The target is a putative phage tail protein E from Gammaproteobacteria, possibly a single domain of it.

Target sequence: MSERKSVTLNTPLKRGETEFSEFQIRKPLGGDLRGVSLVELLSLNVDALTTVLPRITAPALNKHEVAQLDFIDLTAFGTAVIGFLPQTSPEATDTPDE

Starting binder, a 64-residue minibinder: SELEEIEVRLERALARARDREIRQSLRTYLRMARRLIRGGSKNEDNIEAFKRAARMYLEYVAAQ

Computed backbone of the complex, before any changes:
Amino acid sequence: MSERKSVTLNTPLKRGETEFSEFQIRKPLGGDLRGVSLVELLSLNVDALTTVLPRITAPALNKHEVAQLDFIDLTAFGTAVIGFLPQTSPEATDTPDE
Amino acid sequence: SELEEIEVRLERALARARDREIRQSLRTYLRMARRLIRGGSKNEDNIEAFKRAARMYLEYVAAQ
């Protein structure tokens, strides 16, 4: 696992007196997606994200924190996760057009 | 830009969608697209992740 994406929160999370704004998300593996369908992730379903994000974020989010994320922050985490998934590619082109 | 093209596709998909959950998800994607167009993030990786997710979701919706 060598790919990571960073997400900077619009609204920092607080744990006691500590605030966290920067999180790393690693590429989810098959076990990380257990109990969650691809459609649910693509739909940005809160229950699906609440299941997956604690498994792949560093520092790890807990489910209560995911449930309280601002719209912007939840969407940023969700799209970062989706960005790791294989895309439905039509015919791929290897040729740079530029 | 590609974000603007994605915004238009999301708008058209929302106008045609009937399923309540699909409509809600399209609105979520659309609001993020608009924020990114206005410079909501300078992180190219985050922008690319959003574009990929939005395209995948648009294809899912089109298949319904």

The site was a largely nonpolar, mostly helical surface of the target, including Val39, Leu42, Leu44, Phe71, Ile72, Thr75, Thr79 and Ile82, with a strand around Ser6 alongside. The binder faced it with its second and third helices. All structures and binding effects here are model predictions, and experiments might show otherwise. Each variant was compared with the reference, the best design up to that point.

## Variant 1

Tyr29Asn/Met32Thr/Phe50Gln replaced three large binder residues. Tyr29 had hydrogen-bonded to the backbone of target Leu42 and packed on Leu44, while Met32 touched target Ile72 and Thr75, and Phe50 touched target Thr79. The predicted binding verdict: greatly worsened. No reliable pose emerged, probably because too much nonpolar surface disappeared at once.

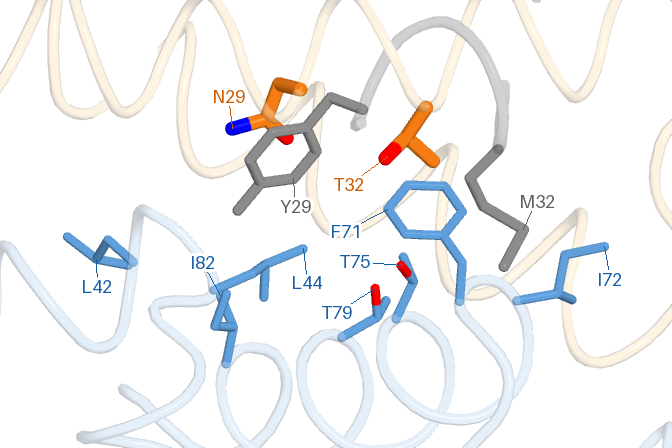
Met32Thr and Tyr29Asn near target Leu42, Leu44, Ile72 and Thr75, with old side chains gray, new ones orange and target residues blue. Dashes in these pictures mark polar contacts in a single prediction; the text goes by what most predictions agree on, which may be fewer bonds.

## Variant 2

Met56Trp enlarged a residue resting on target Leu42 and Gln87. Predicted affinity afterward stood below that of the reference. The binder could not be placed with confidence, and the rigid indole may not have fitted where flexible methionine did.

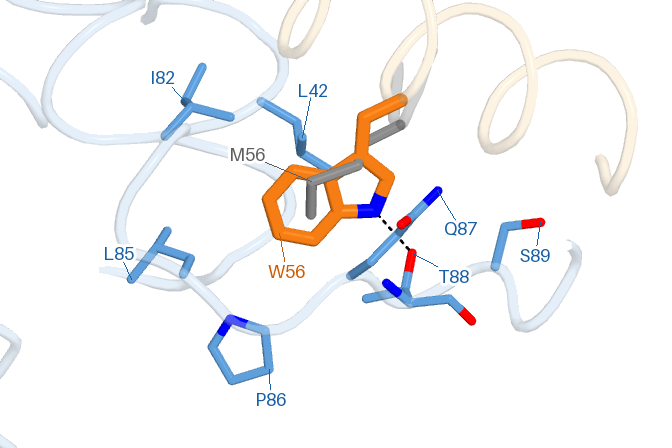
Met56Trp near target Leu42, Ile82 and Gln87.

## Variant 3

Met32Gln/Asn46Gln/Arg52Ile touched both binding helices. On the target, Met32 had covered Ile72 and Thr75, Asn46 had grazed Ser6, and Arg52 had hydrogen-bonded to the Gly83 backbone and packed on Gln87. Applied to the reference, the trio was predicted to favor binding, and it was carried forward. Gln32 retained target Thr75, Gln46 reached target Ala76, and Ile52 only brushed target Gly83. The longer reach at 46 may have helped, but no mutation could be credited alone.

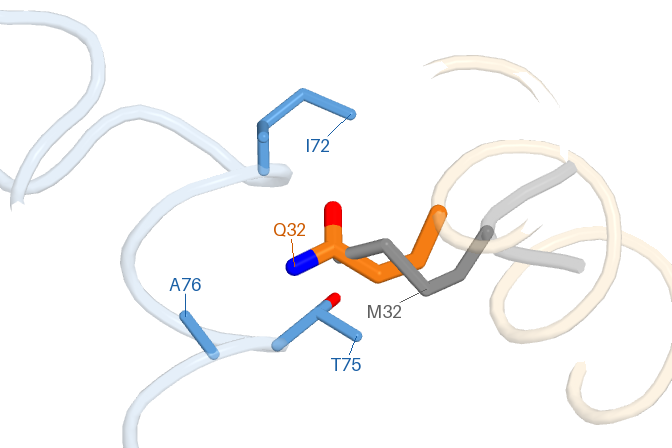
Met32Gln beside target Ile72, Thr75 and Ala76.

## Variant 4

Gln32Phe put an aromatic ring where glutamine had touched target Thr75. This variant was predicted to perform worse than the reference. Phe32 packed on target Ile72, Thr75 and Ala76, so the wider contact did not explain the result.

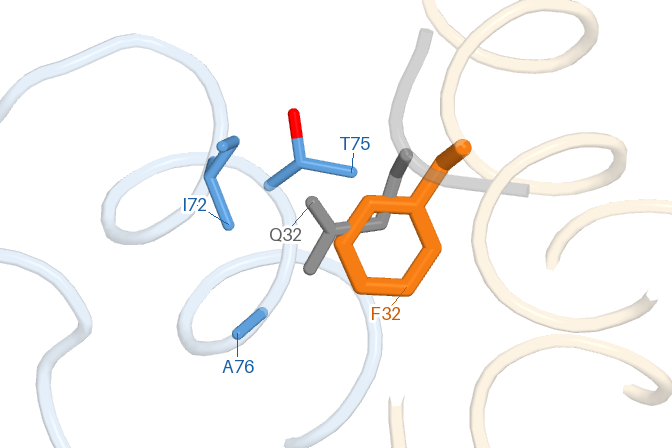
Gln32Phe against target Ile72, Thr75 and Ala76.

## Variant 5

Next came Thr28Val/Asp45Asn/Phe50Arg. Thr28 had contacted target Leu44, Phe71 and Thr75; Asp45 had packed on target Lys5 and hydrogen-bonded to the Ser6 backbone; Phe50 had skimmed target Thr79. The computed verdict on binding: much worsened. No dependable pose remained. Removing a negative charge beside a lysine and adding a positive one near a nonpolar surface were both plausible causes.

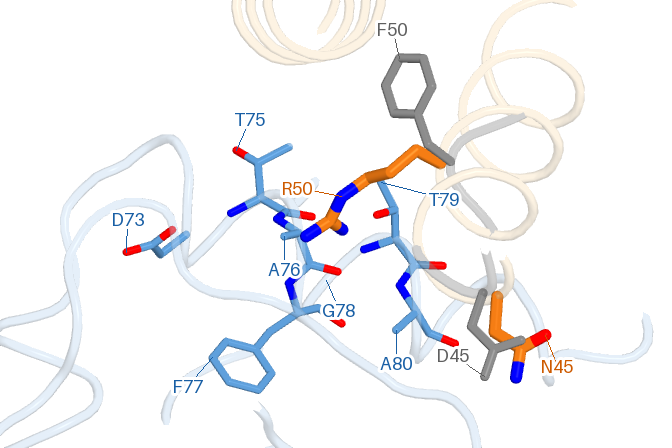
Asp45Asn and Phe50Arg, overlaid on the earlier design's pose, near target Thr75, Ala76, Thr79 and Ala80.

## Variant 6

Ser25Thr added a methyl group to a residue that packed on target Ser43 and hydrogen-bonded to its backbone. Modelled affinity stood above that of the reference, and the mutation was kept. Thr25 preserved both interactions, while binder Ile52 gained target Gln87 and binder Tyr57 lost target Ser43. The methyl may have steadied the hydroxyl or filled a little space.

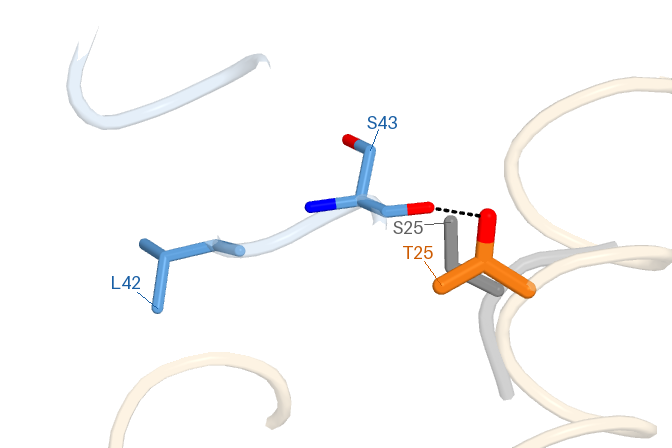
Ser25Thr beside target Leu42 and Ser43.

## Variant 7

Phe50Trp enlarged a ring that only just reached target Thr79. The mutation was predicted to disfavor binding. Trp50 packed on that threonine and binder Thr28 gained target Phe71, but binder Thr25 lost its hydrogen bond to target Ser43. The extra bulk may have nudged the second helix.

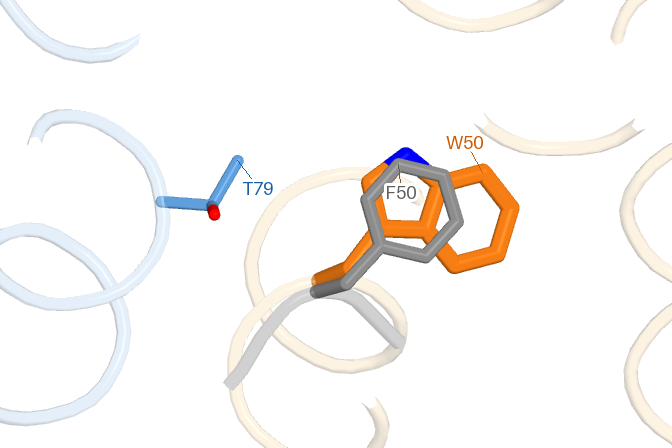
Phe50Trp next to target Thr79.

## Variant 8

Gln32Phe/Ile52Leu/Tyr60Ile altered residues touching target Thr75, Gln87 and Val39, respectively. In the model, the variant performed far worse than the reference. Phe32 again covered target Ile72, Thr75 and Ala76, Leu52 made only glancing contacts, and Ile60 switched to target Leu42. Despite gains elsewhere, binder Asp45 lost its hold on target Lys5 and the Ser6 backbone. That loss probably added to the cost already seen with Phe32.

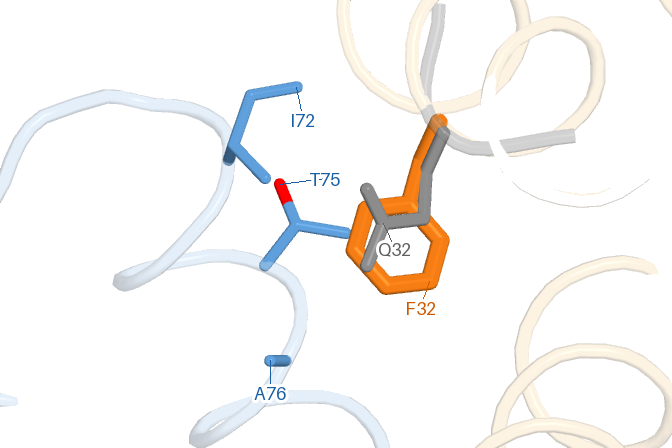
Gln32Phe with target Ile72, Thr75 and Ala76.

## Variant 9

Ala53Ile introduced a branched side chain where a methyl group had nestled against target Thr79 and Ile82. The predicted verdict: binding worsened sharply. No convincing pose was found, suggesting that the surfaces met too closely here to admit isoleucine.

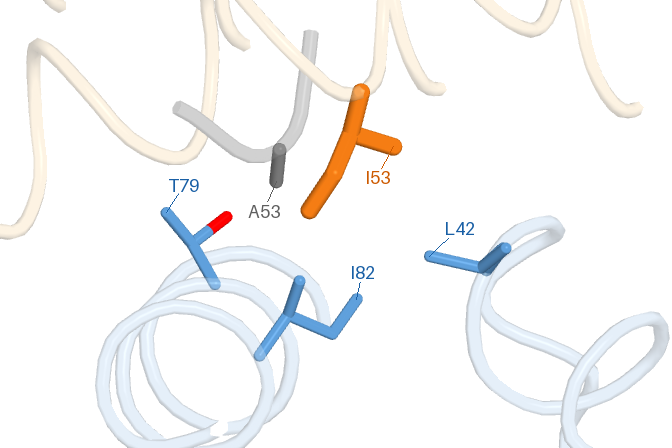
Ala53Ile near target Leu42, Thr79 and Ile82.

## Variant 10

Arg35Gln shortened and neutralized a side chain lying on target Ile72. Expected affinity stood far below that of the reference. Gln35 found no stable partner and the pose shifted. Binder Thr25 and Asn43 lost hydrogen bonds to the backbone of target Ser43 and Ser6, respectively, and binder Thr28 left target Thr75. Arginine's long nonpolar stem had probably helped hold the binder in place.

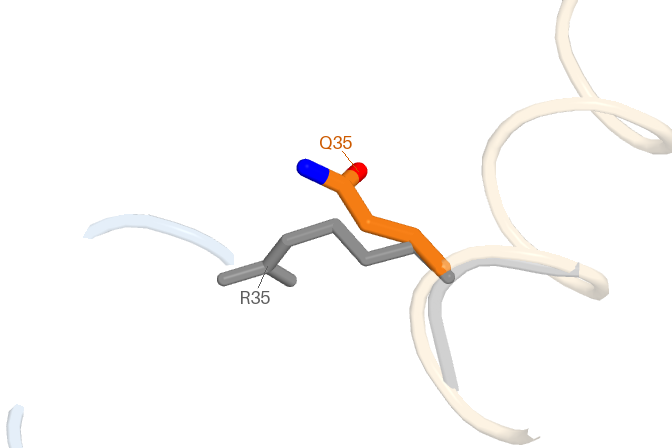
Arg35Gln, with the old binder overlaid on the new pose and no target residue near enough to draw.

## Variant 11

Tyr29Trp replaced the tyrosine that packed on target Leu44 and hydrogen-bonded to the Leu42 backbone. It was predicted to disfavor binding strongly, and the complex lacked a trustworthy pose. Like the asparagine tried earlier, tryptophan probably could not reproduce the placement of both ring and hydroxyl.

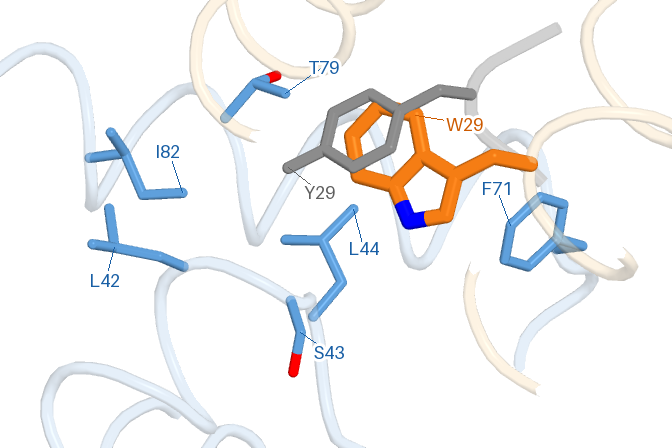
Tyr29Trp near target Leu42, Ser43 and Leu44.

## Variant 12

In Arg31Lys/Met56Gln/Tyr57His, the old arginine had lightly touched target Phe71, while Met56 and Tyr57 both rested on target Leu42. The variant was computed to perform much worse than the reference. Its placement was uncertain. More polar neighbors likely suited the leucine poorly, although the mutations were not separated.

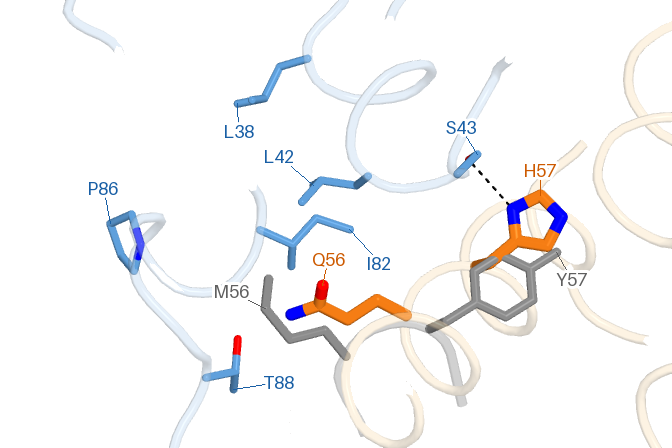
Met56Gln and Tyr57His near target Leu38, Leu42 and Ser43.

## Variant 13

Arg35Tyr exchanged the arginine on target Ile72 for an aromatic residue. The modelled binding verdict: greatly improved, making this the new reference. Tyr35 packed on target Asn10 as well as Ile72, and binder Gln32 now touched that isoleucine and hydrogen-bonded to its backbone. The ring probably offered broader, firmer cover than arginine, whereas glutamine had offered too little.

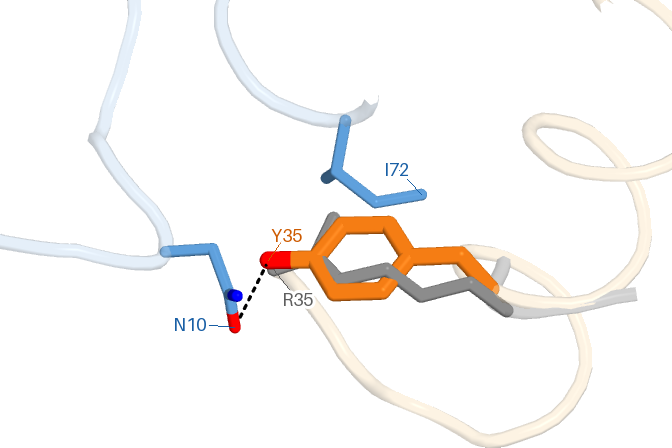
Arg35Tyr with target Asn10 and Ile72.

## Variant 14

Gln32Met/Ala49Asp/Tyr60Phe followed. Gln32 had hydrogen-bonded to the target Ile72 backbone and packed on Ile72 and Thr75, Ala49 had brushed target Thr79 and Ala80, and Tyr60 had covered target Val39. Predicted affinity fell below that of the reference. Met32 touched target Phe71 and Thr75, Asp49 formed a salt bridge with target Lys5, and Phe60 stayed on Val39. The salt bridge apparently did not offset the losses, which included Gln32's hydrogen bond, Tyr35's contact with target Asn10 and Asn43's bond to the target Ser6 backbone.

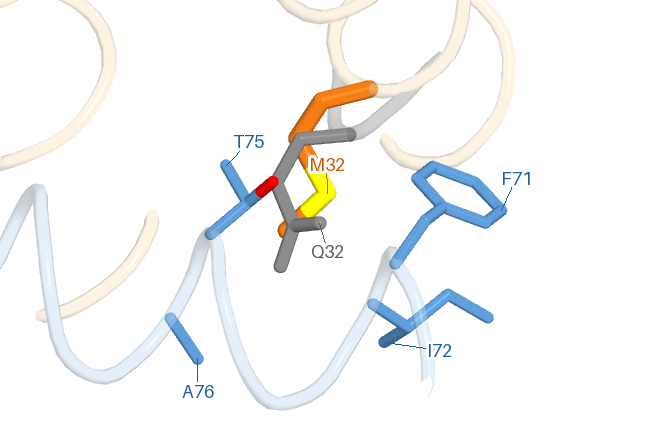
Gln32Met near target Phe71, Ile72, Thr75 and Ala76.

## Variant 15

Asn43Gln lengthened a binder loop residue that hydrogen-bonded to target Ser6, including its backbone, and to Thr8. The mutation was expected to disfavor binding. Gln43 held only Thr8, and binder Thr28, Tyr35 and Asp45 lost contact with target Thr75, Asn10 and Lys5, respectively. The extra methylene probably pushed the amide out of register with the strand.

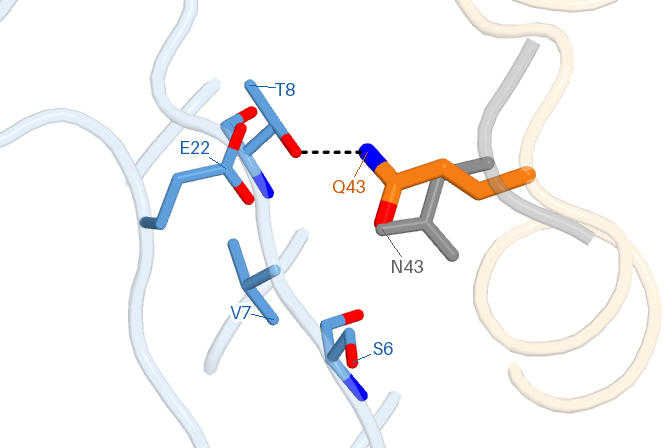
Asn43Gln beside target Ser6, Val7 and Thr8.

## Variant 16

Glu2Tyr changed a first-helix residue with no lasting target contact. The variant was predicted to perform about on par with the reference and was not kept. Tyr2 also lacked a steady partner, which likely explained the indifference.

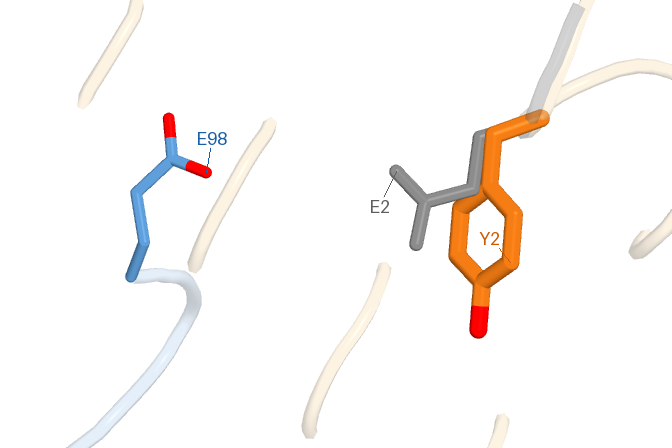
Glu2Tyr with target Glu98.

## What the target wants

The best design was variant 13, carrying Ser25Thr/Met32Gln/Arg35Tyr/Asn46Gln/Arg52Ile. It had a confidently modelled interface and was predicted to bind far better than the starting binder.

Final binder sequence: SELEEIEVRLERALARARDREIRQTLRTYLRQARYLIRGGSKNEDQIEAFKIAARMYLEYVAAQ

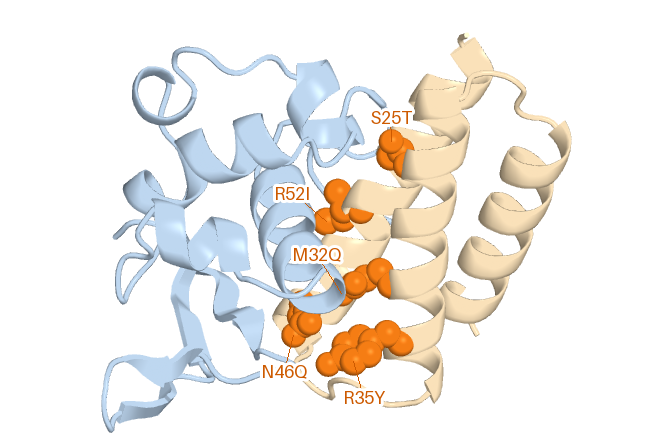
The final complex, with the target pale blue, the binder pale orange and side chains that differ from the start as orange spheres.

On the binder's second helix, the predictions favored threonine at 25 against target Ser43, tyrosine at 29 by target Leu42 and Leu44, and tyrosine at 35 across target Asn10 and Ile72. Position 32 preferred glutamine, whose amide could reach the target Ile72 backbone, over phenylalanine.

Along the target strand, the favored partners were polar: Asn43, with its short reach, and Asp45 and Gln46, although those two were never tested singly. On the third helix, the predictions favored a small residue at 53 against target Thr79 and Ile82, with Met56 and Tyr57 covering target Leu42 and Tyr60 on target Val39.

They argued against extra bulk at binder positions 29, 50, 53 and 56, against glutamine at 35 or 43, and against gaining contacts at the expense of hydrogen bonds to the target backbone.